The target is Protein SufA from Candidatus Erwinia haradaeae.

Target sequence: MPSEKLVSSHSSVPIWKGLTLTHRAAEQISYLLLKEPNIKGVQLDVKTSGCAGLSYTMNLVKEVSKDVLMFSRNRACVFVPLKAMPYIDGTEVDYVNIGLNQVFKFNNPLANQACGCGESFSVE

Starting binder sequence: PSEPQRLMAAMTPEQRRRFKALARVLASGEREAVRRSPRAQGMLPSLAERMIAMLAEYIREERARGRLFQ

Modelled complex:
Amino acid sequence: MPSEKLVSSHSSVPIWKGLTLTHRAAEQISYLLLKEPNIKGVQLDVKTSGCAGLSYTMNLVKEVSKDVLMFSRNRACVFVPLKAMPYIDGTEVDYVNIGLNQVFKFNNPLANQACGCGESFSVE
Amino acid sequence: PSEPQRLMAAMTPEQRRRFKALARVLASGEREAVRRSPRAQGMLPSLAERMIAMLAEYIREERARGRLFQ
């Protein structure tokens, strides 16, 4: 006898809040994608390094790997490996002036410490 | 440590709660409800299948420890 499914007692609540892009970040990423038509998006990852113990990495990718989440605004596509999500979930990606340079900035609610440029962080 | 253990070890308490809630959906036999989540979560179809595999492994580990889903 099929009973009422517990699906009605739970929702499709996502595990992740996801990443967002500011207007400026989305414009810059879209520009990068238009320069090279084979580029699928930007992959945002983390690695151990930097003064706070973790660093953001951004790479243009021609092939979308299997283990990524995709976040987009307009034509800008950002891919995040699943293993990176616990560290950067909820991050707002911005594109800002620091001195004479324009750089991506990561406003990460999970970061407890960051270097002044925002390239490194910790989650303790 | 297993793949789900490594992922959960990095998670916040809220992320863990959501992971476990999705595991309960899978354990109840609602595999398609778990799959319907990927676009809402940004997951591509191949990642959704990998997430299901990790949830299943977590369920097997919990059952092996005597912690059955109720």

Every structure and effect described here comes from a computed prediction of the interface, not from measurement.

The first mutant of the binder, p.Ala10Leu/p.Ser46Ala, is strongly disfavored by the calculation against its parent, the starting design. In the parent, Ala10 of helix 1 rests against the target's Pro86 and Tyr87, while Ser46 of helix 4 hydrogen-bonds to the backbone of target Lys66. The mutant cannot be placed reliably on the target. Leucine may be too large to fit beside the two rings, but its effect cannot be separated from the loss of the serine hydroxyl. The starting design remains the parent.

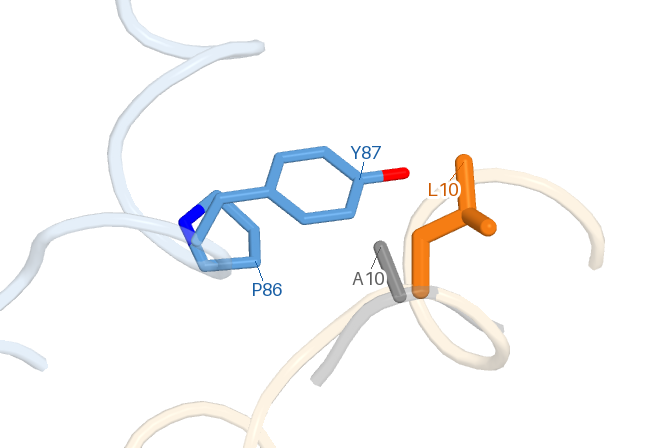
The p.Ala10Leu change laid onto the parent's pose, with the old side chain gray, the new one orange, and target Pro86 and Tyr87 blue. Only one of the repeated predictions is pictured each time, with dashes for its possible hydrogen bonds; the text goes by what most predictions agree on, which may be fewer bonds.

The calculation favors p.Leu44Phe/p.Ser46Ala. The binder's loop residue Leu44 only grazes target Val64, Ser65 and Val68, and the phenylalanine replacing it grazes target Met70. At binder position 46, alanine gives up the hydrogen bond but settles against target Lys66, so that bond appears dispensable. Neither change can take the credit alone, and both are carried forward in the new parent.

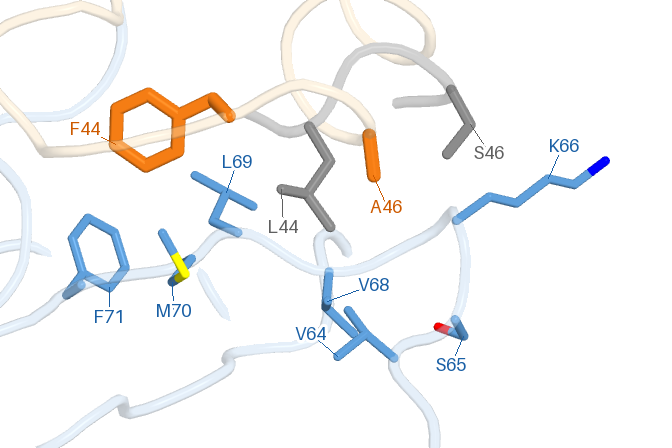
The p.Leu44Phe/p.Ser46Ala changes with target Val64, Ser65, Lys66, Val68 and Met70.

With p.Leu22Glu, the design is heavily disfavored. Leu22, in binder helix 2, makes a hydrophobic contact with the target's Ile15, and the glutamate mutant has no dependable binding arrangement. A likely reason is that a carboxylate is costly to remove from water, and an isoleucine side chain offers it no polar partner in return.

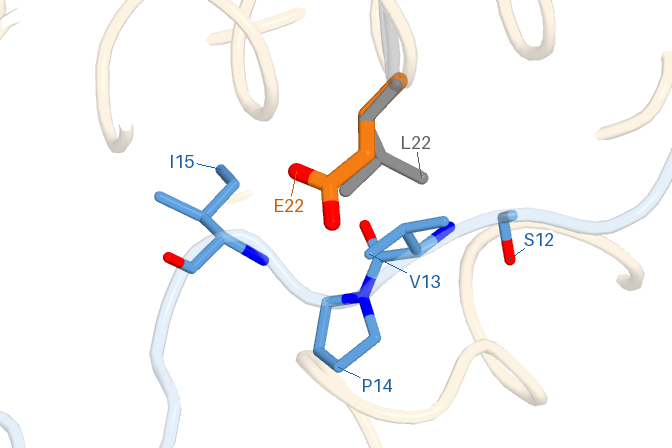
The p.Leu22Glu change on the parent's pose, beside target Ser12, Val13, Pro14 and Ile15.

Shortening a helix 4 side chain through p.Leu47Ala is also disfavored by a wide margin. Leu47 lies against Leu69 on a target strand, whereas alanine just brushes target Val68. Elsewhere, binder Ser37 gains a hydrogen bond to the backbone of target Val13, and binder Arg18 loses its contact with that valine. The new bond seems a poor exchange for the nonpolar surface that leucine can reach and cover.

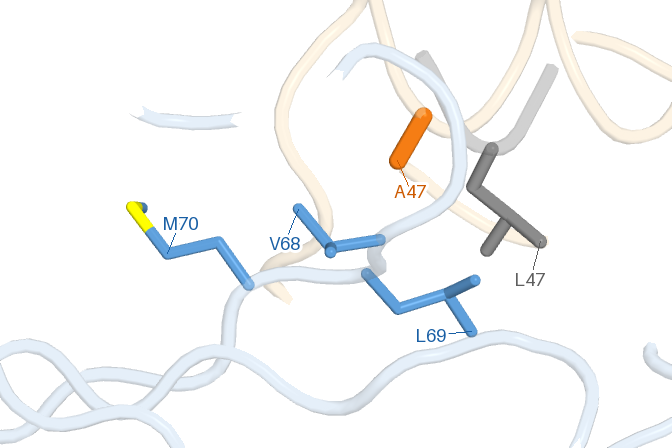
The p.Leu47Ala change facing target Val68, Leu69 and Met70.

The calculation strongly disfavors p.Leu7Val, in helix 1. The parent's Leu7 leans on the ring of target Pro86, and no trustworthy complex emerges with valine. Although both side chains are hydrophobic, valine is shorter and branches next to the backbone, which suits a helix less well. Either property could account for the result.

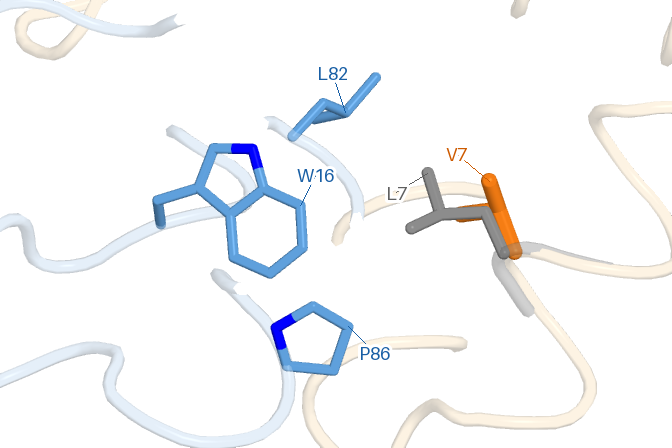
The p.Leu7Val change overlaid on the parent's pose, with target Trp16, Leu82 and Pro86.

The double mutant p.Arg18Val/p.Glu30Tyr is sharply disfavored. Arg18 of binder helix 2 lies along target Val13 and Ile15 and hydrogen-bonds to the backbone of target Pro14, while Glu30, in a binder loop, has no lasting partner on the target. The mutant's placement is uncertain. A valine side chain cannot donate arginine's hydrogen bond, but the cause could equally lie at position 30.

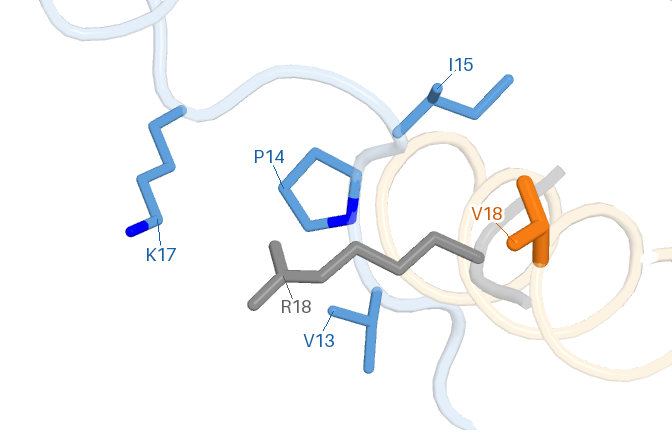
The p.Arg18Val change on the parent's pose, near target Val13, Pro14, Ile15 and Lys17.

In helix 4, p.Arg50Phe is greatly disfavored by the calculation. The parent's Arg50 forms a salt bridge with the target's Asp67, and with phenylalanine the prediction finds no convincing way to bind. An uncharged ring cannot replace an ion pair, which suggests that the positive charge matters here.

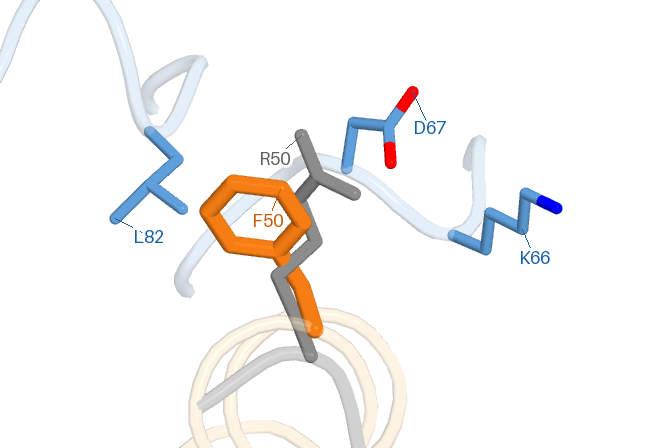
The p.Arg50Phe change superposed on the parent's pose, with target Lys66, Asp67 and Leu82.

The combination p.Ala10Leu/p.Phe44Ser comes out strongly disfavored. It enlarges the binder residue that meets target Pro86 and Tyr87 and removes the ring that skims target Met70, and the resulting complex is too uncertain to interpret. Both mutants containing Leu10 thus fare badly, which is consistent with crowding, although neither tests that change alone.

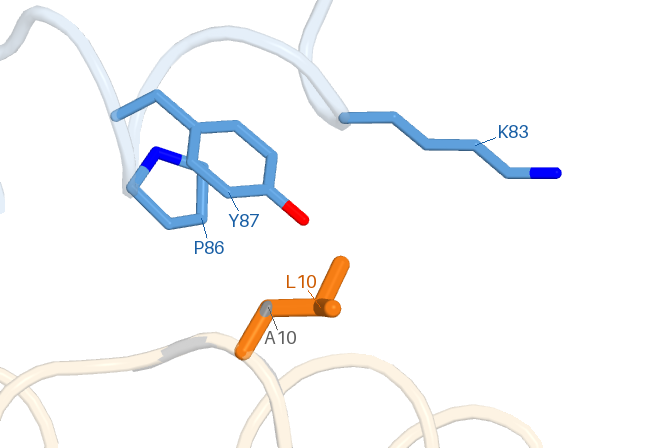
The p.Ala10Leu change next to target Lys83, Pro86 and Tyr87.

The calculation heavily disfavors p.Ala10Gly/p.Glu14Asp as well. Glycine removes the methyl group that meets target Pro86 and Tyr87, while Glu14 of binder helix 2 has no regular contact to lose. No reliable pose is available for the mutant. Glycine and aspartate both support helices less well than the residues they replace, so a less stable binder is as plausible an explanation as the missing methyl.

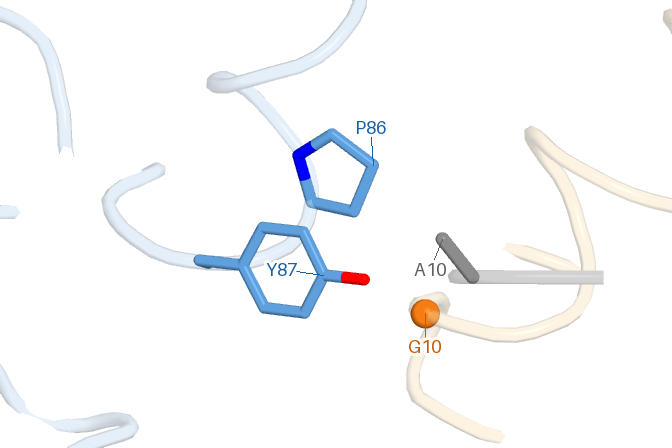
The p.Ala10Gly change with target Pro86 and Tyr87.

Mutant p.Arg50Tyr is disfavored by a large margin. Its tyrosine sits against target Asp67 and Leu82, and binder Gln15 gains a hydrogen bond to target Asp89, but the salt bridge to Asp67 is gone. Two different aromatic residues give the same outcome at this position, supporting the inference that contact with the aspartate does not substitute for complementing its charge.

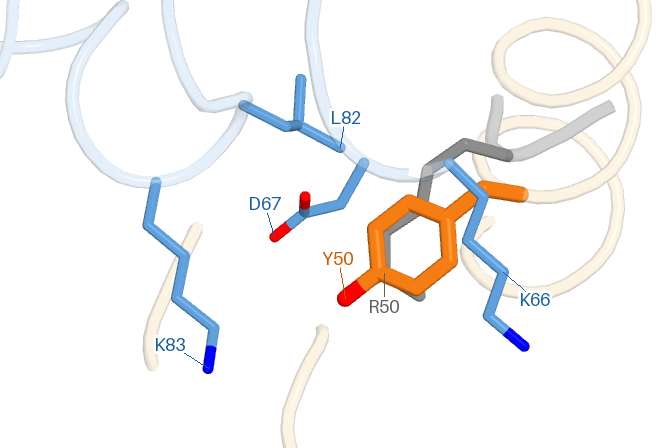
The p.Arg50Tyr change among target Lys66, Asp67, Leu82 and Lys83.

Together, p.Glu30Val/p.Ser37Glu are strongly disfavored. In the parent, Glu30 has no persistent target contact, and Ser37 of helix 3 lightly touches target Ser12, Val13 and Pro14. The mutant lacks a well-defined position on the target. A longer, charged side chain at binder position 37 may sit poorly by this partly nonpolar stretch, but the two changes cannot be disentangled.

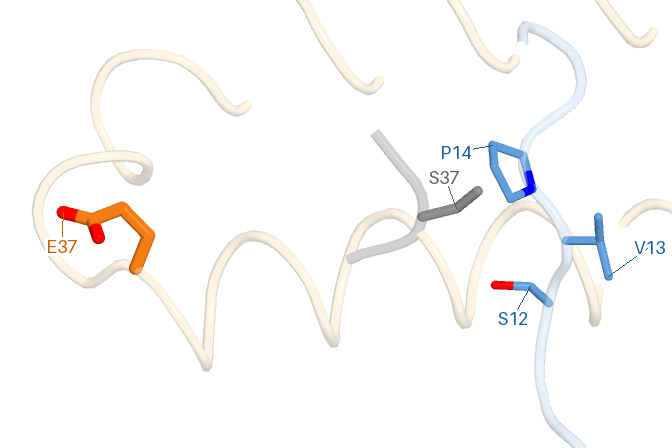
The p.Ser37Glu change laid onto the parent's pose, beside target Ser12, Val13 and Pro14.

On its own, p.Glu30Tyr is sharply disfavored by the calculation. The contacts do not explain this, since the glutamate has no steady partner in the parent and the mutant cannot be placed with confidence. The result does show that this change is sufficient for a large setback, so the earlier double mutant says little about p.Arg18Val.

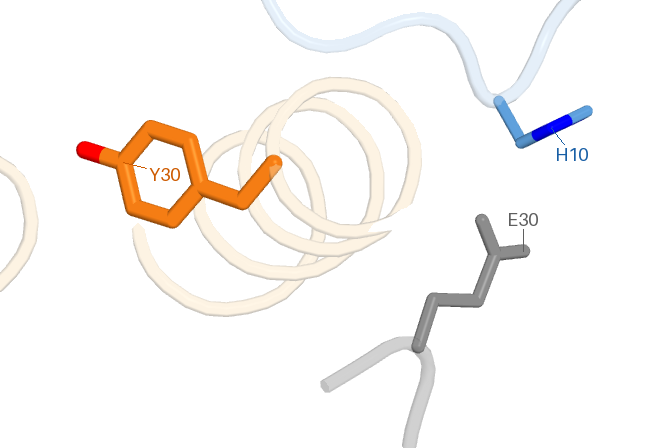
The p.Glu30Tyr change on the parent's pose, with target His10.

The calculation greatly disfavors p.Glu30Gly/p.Leu47His. Histidine puts a polar ring where the binder's leucine meets target Leu69, and glycine may loosen the loop around binder position 30. With no credible complex to inspect, either could be responsible, and each position has already proved sensitive to a single change.

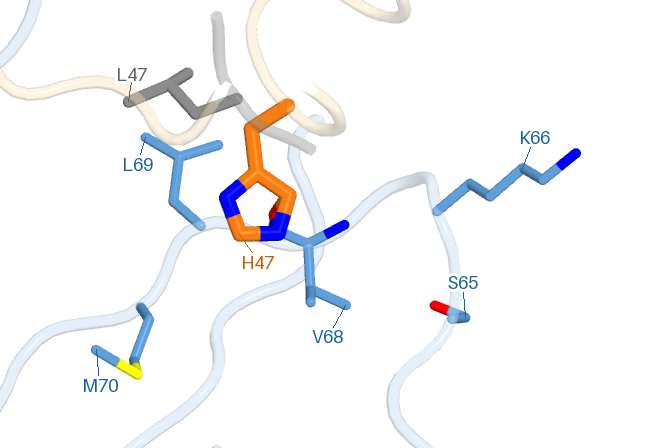
The p.Leu47His change with target Ser65, Lys66, Val68, Leu69 and Met70.

For p.Val25His, in helix 2, the calculation is essentially indifferent. Val25 makes glancing contact with target His10 and Ser12, and histidine keeps only a faint touch on Ser12. The position appears to lie at the rim of the interface, where a larger, more polar side chain has room but adds little. The change is not carried forward.

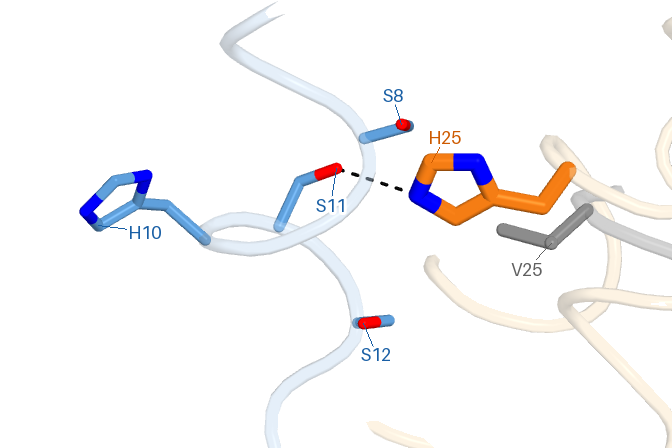
The p.Val25His change near target Ser8, His10, Ser11 and Ser12.

Mutant p.Ala46Ile is heavily disfavored. Ala46 of binder helix 4 fits against target Lys66, whereas isoleucine keeps no consistent contact and the binder shifts on the target. Serine and alanine are both accommodated here, so the likely difficulty is the bulk of a branched side chain where the two proteins approach closely.

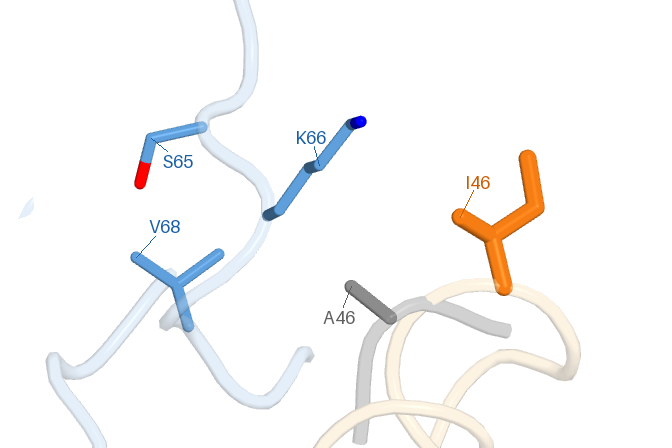
The p.Ala46Ile change beside target Ser65, Lys66 and Val68.

The pair p.Gln15Val/p.Met43Thr is strongly disfavored by the calculation. Gln15 of binder helix 2 rests on the target's Trp16, while the loop residue Met43 has no stable target contact in this parent. The mutant's binding mode is unresolved. Valine may be too short to lie along the tryptophan ring as glutamine can, though a contribution from the threonine cannot be excluded.

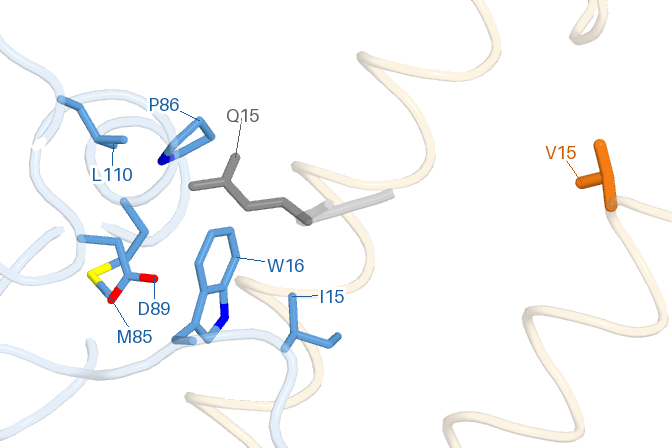
The p.Gln15Val change overlaid on the parent's pose, with target Ile15, Trp16, Pro86 and Asp89.

The calculation favors p.Lys20Arg/p.Pro38Ile. Neither binder position, 20 in helix 2 or 38 in helix 3, engages the target steadily before or after, so direct contacts do not explain the gain. Elsewhere, binder Gln15 acquires a hydrogen bond to the backbone of target Pro86. Replacing a proline, which restricts the backbone and lacks an amide hydrogen, might let the helices settle differently, but the arginine could also contribute. This mutant becomes the parent.

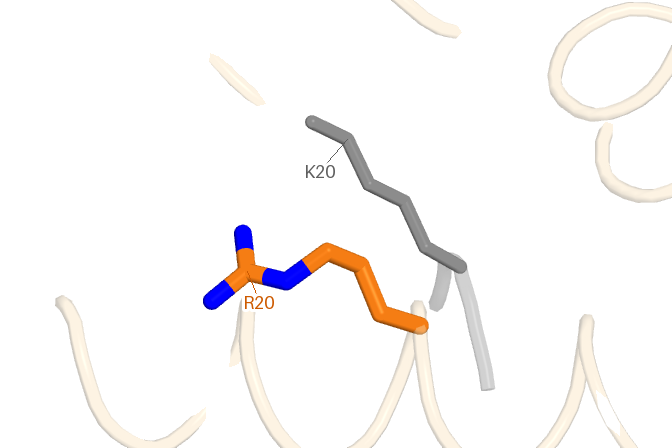
The binder's p.Lys20Arg change, with no target residue close enough to be drawn.

Restoring the original loop residue with p.Phe44Leu is favored by the calculation. In the current parent, Phe44 nestles among target Val64, Val68, Met70 and Phe79, whereas leucine rests on Val68 alone. Touching more of the target is therefore not always better. The smaller, more flexible side chain may let neighboring binder residues seat more comfortably, though the contacts do not establish this. The result also hints that p.Ser46Ala drove the earlier gain, with the caution that the surrounding sequence has since changed. Leu44 is carried forward.

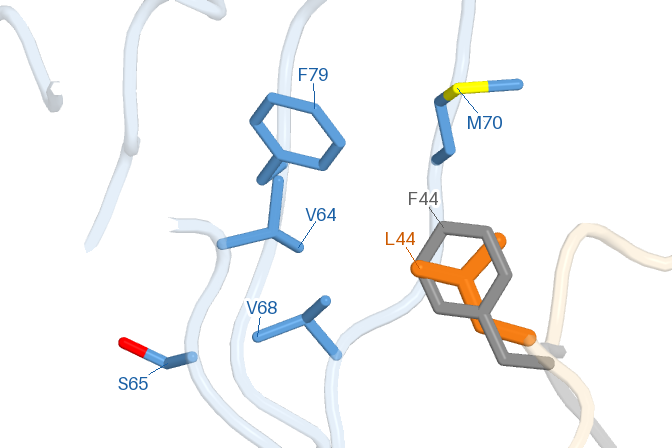
The p.Phe44Leu change among target Val64, Ser65, Val68, Met70 and Phe79.

Mutant p.Arg18Ser/p.Val25Glu, with both changes in helix 2, is neither clearly favored nor disfavored. Ser18 keeps the hydrogen bond to the backbone of target Pro14 and the contact with target Ile15, but loses arginine's packing against target Val13 and Pro14. Where Val25 only grazes target Ser12, glutamate hydrogen-bonds to target Ser11 and Ser12, including the latter's backbone.

Elsewhere, binder Phe19 gains contact with target Ile15, and binder Leu44 with target Met70, while binder Ala10 loses target Tyr87. Binder Gln15 trades its hydrogen bond to target Pro86 for one to target Asp89. Gains and losses seem to cancel, and the parent is retained.

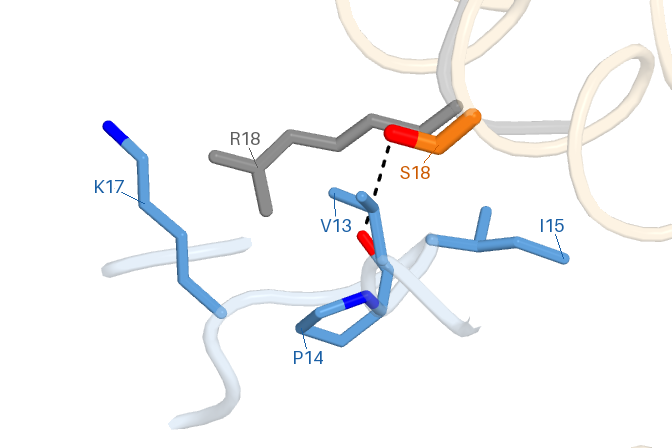
The p.Arg18Ser change with target Val13, Pro14, Ile15 and Lys17.

The best design overall is the parent produced by restoring Leu44. It differs from the start by p.Lys20Arg/p.Pro38Ile/p.Ser46Ala, the calculation strongly favors it over the starting design, and its interface is predicted with confidence.

Final binder sequence: PSEPQRLMAAMTPEQRRRFRALARVLASGEREAVRRSIRAQGMLPALAERMIAMLAEYIREERARGRLFQ

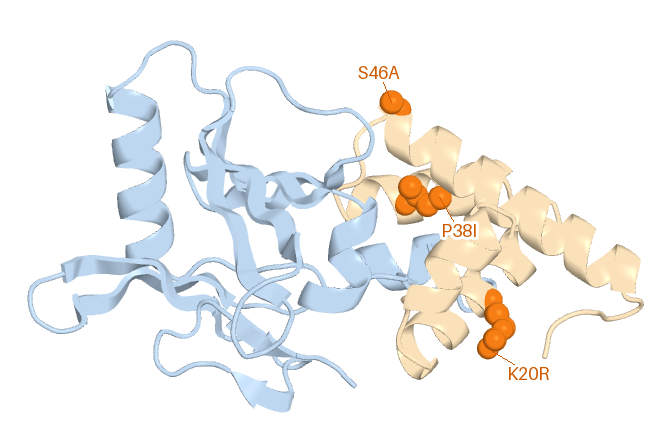
The whole final complex, with the target pale blue, the binder pale orange, and the side chains that differ from the start as orange spheres.

Against this target, the predictions favor a binder that covers three largely nonpolar patches. On the target loop from Val13 to Trp16, binder Met11 and Gln15 meet the tryptophan and binder Leu22 meets target Ile15, while binder Arg18 and Gln41 add hydrogen bonds to the target backbone. Along the target strand from Val68 to Met70, binder Gly42 pairs backbone to backbone, and binder Met43, Leu44 and Leu47 supply hydrophobic side chains, with leucine preferred to phenylalanine at position 44. On the target's helical surface, Leu82 is covered by binder Leu7, Leu47 and Met51, and target Pro86 and Tyr87 by binder Ala10.

On the binder, the predictions favor full-length leucines at positions 7, 22 and 47, a positively charged arginine at 50 opposite target Asp67, and a small side chain at 46 and probably at 10. They also favor keeping Glu30, which hydrogen-bonds to target His10 in the final model, and the pair Arg20 and Ile38, whose benefit appears indirect. Position 25 tolerates polar replacements, and position 18 accepts serine, at least alongside Glu25. The changes to avoid, according to the calculation, are shortening Leu7 or Leu47, placing an acidic residue at 22, adding bulk at 46, and exchanging Glu30 or Arg50 for an aromatic ring.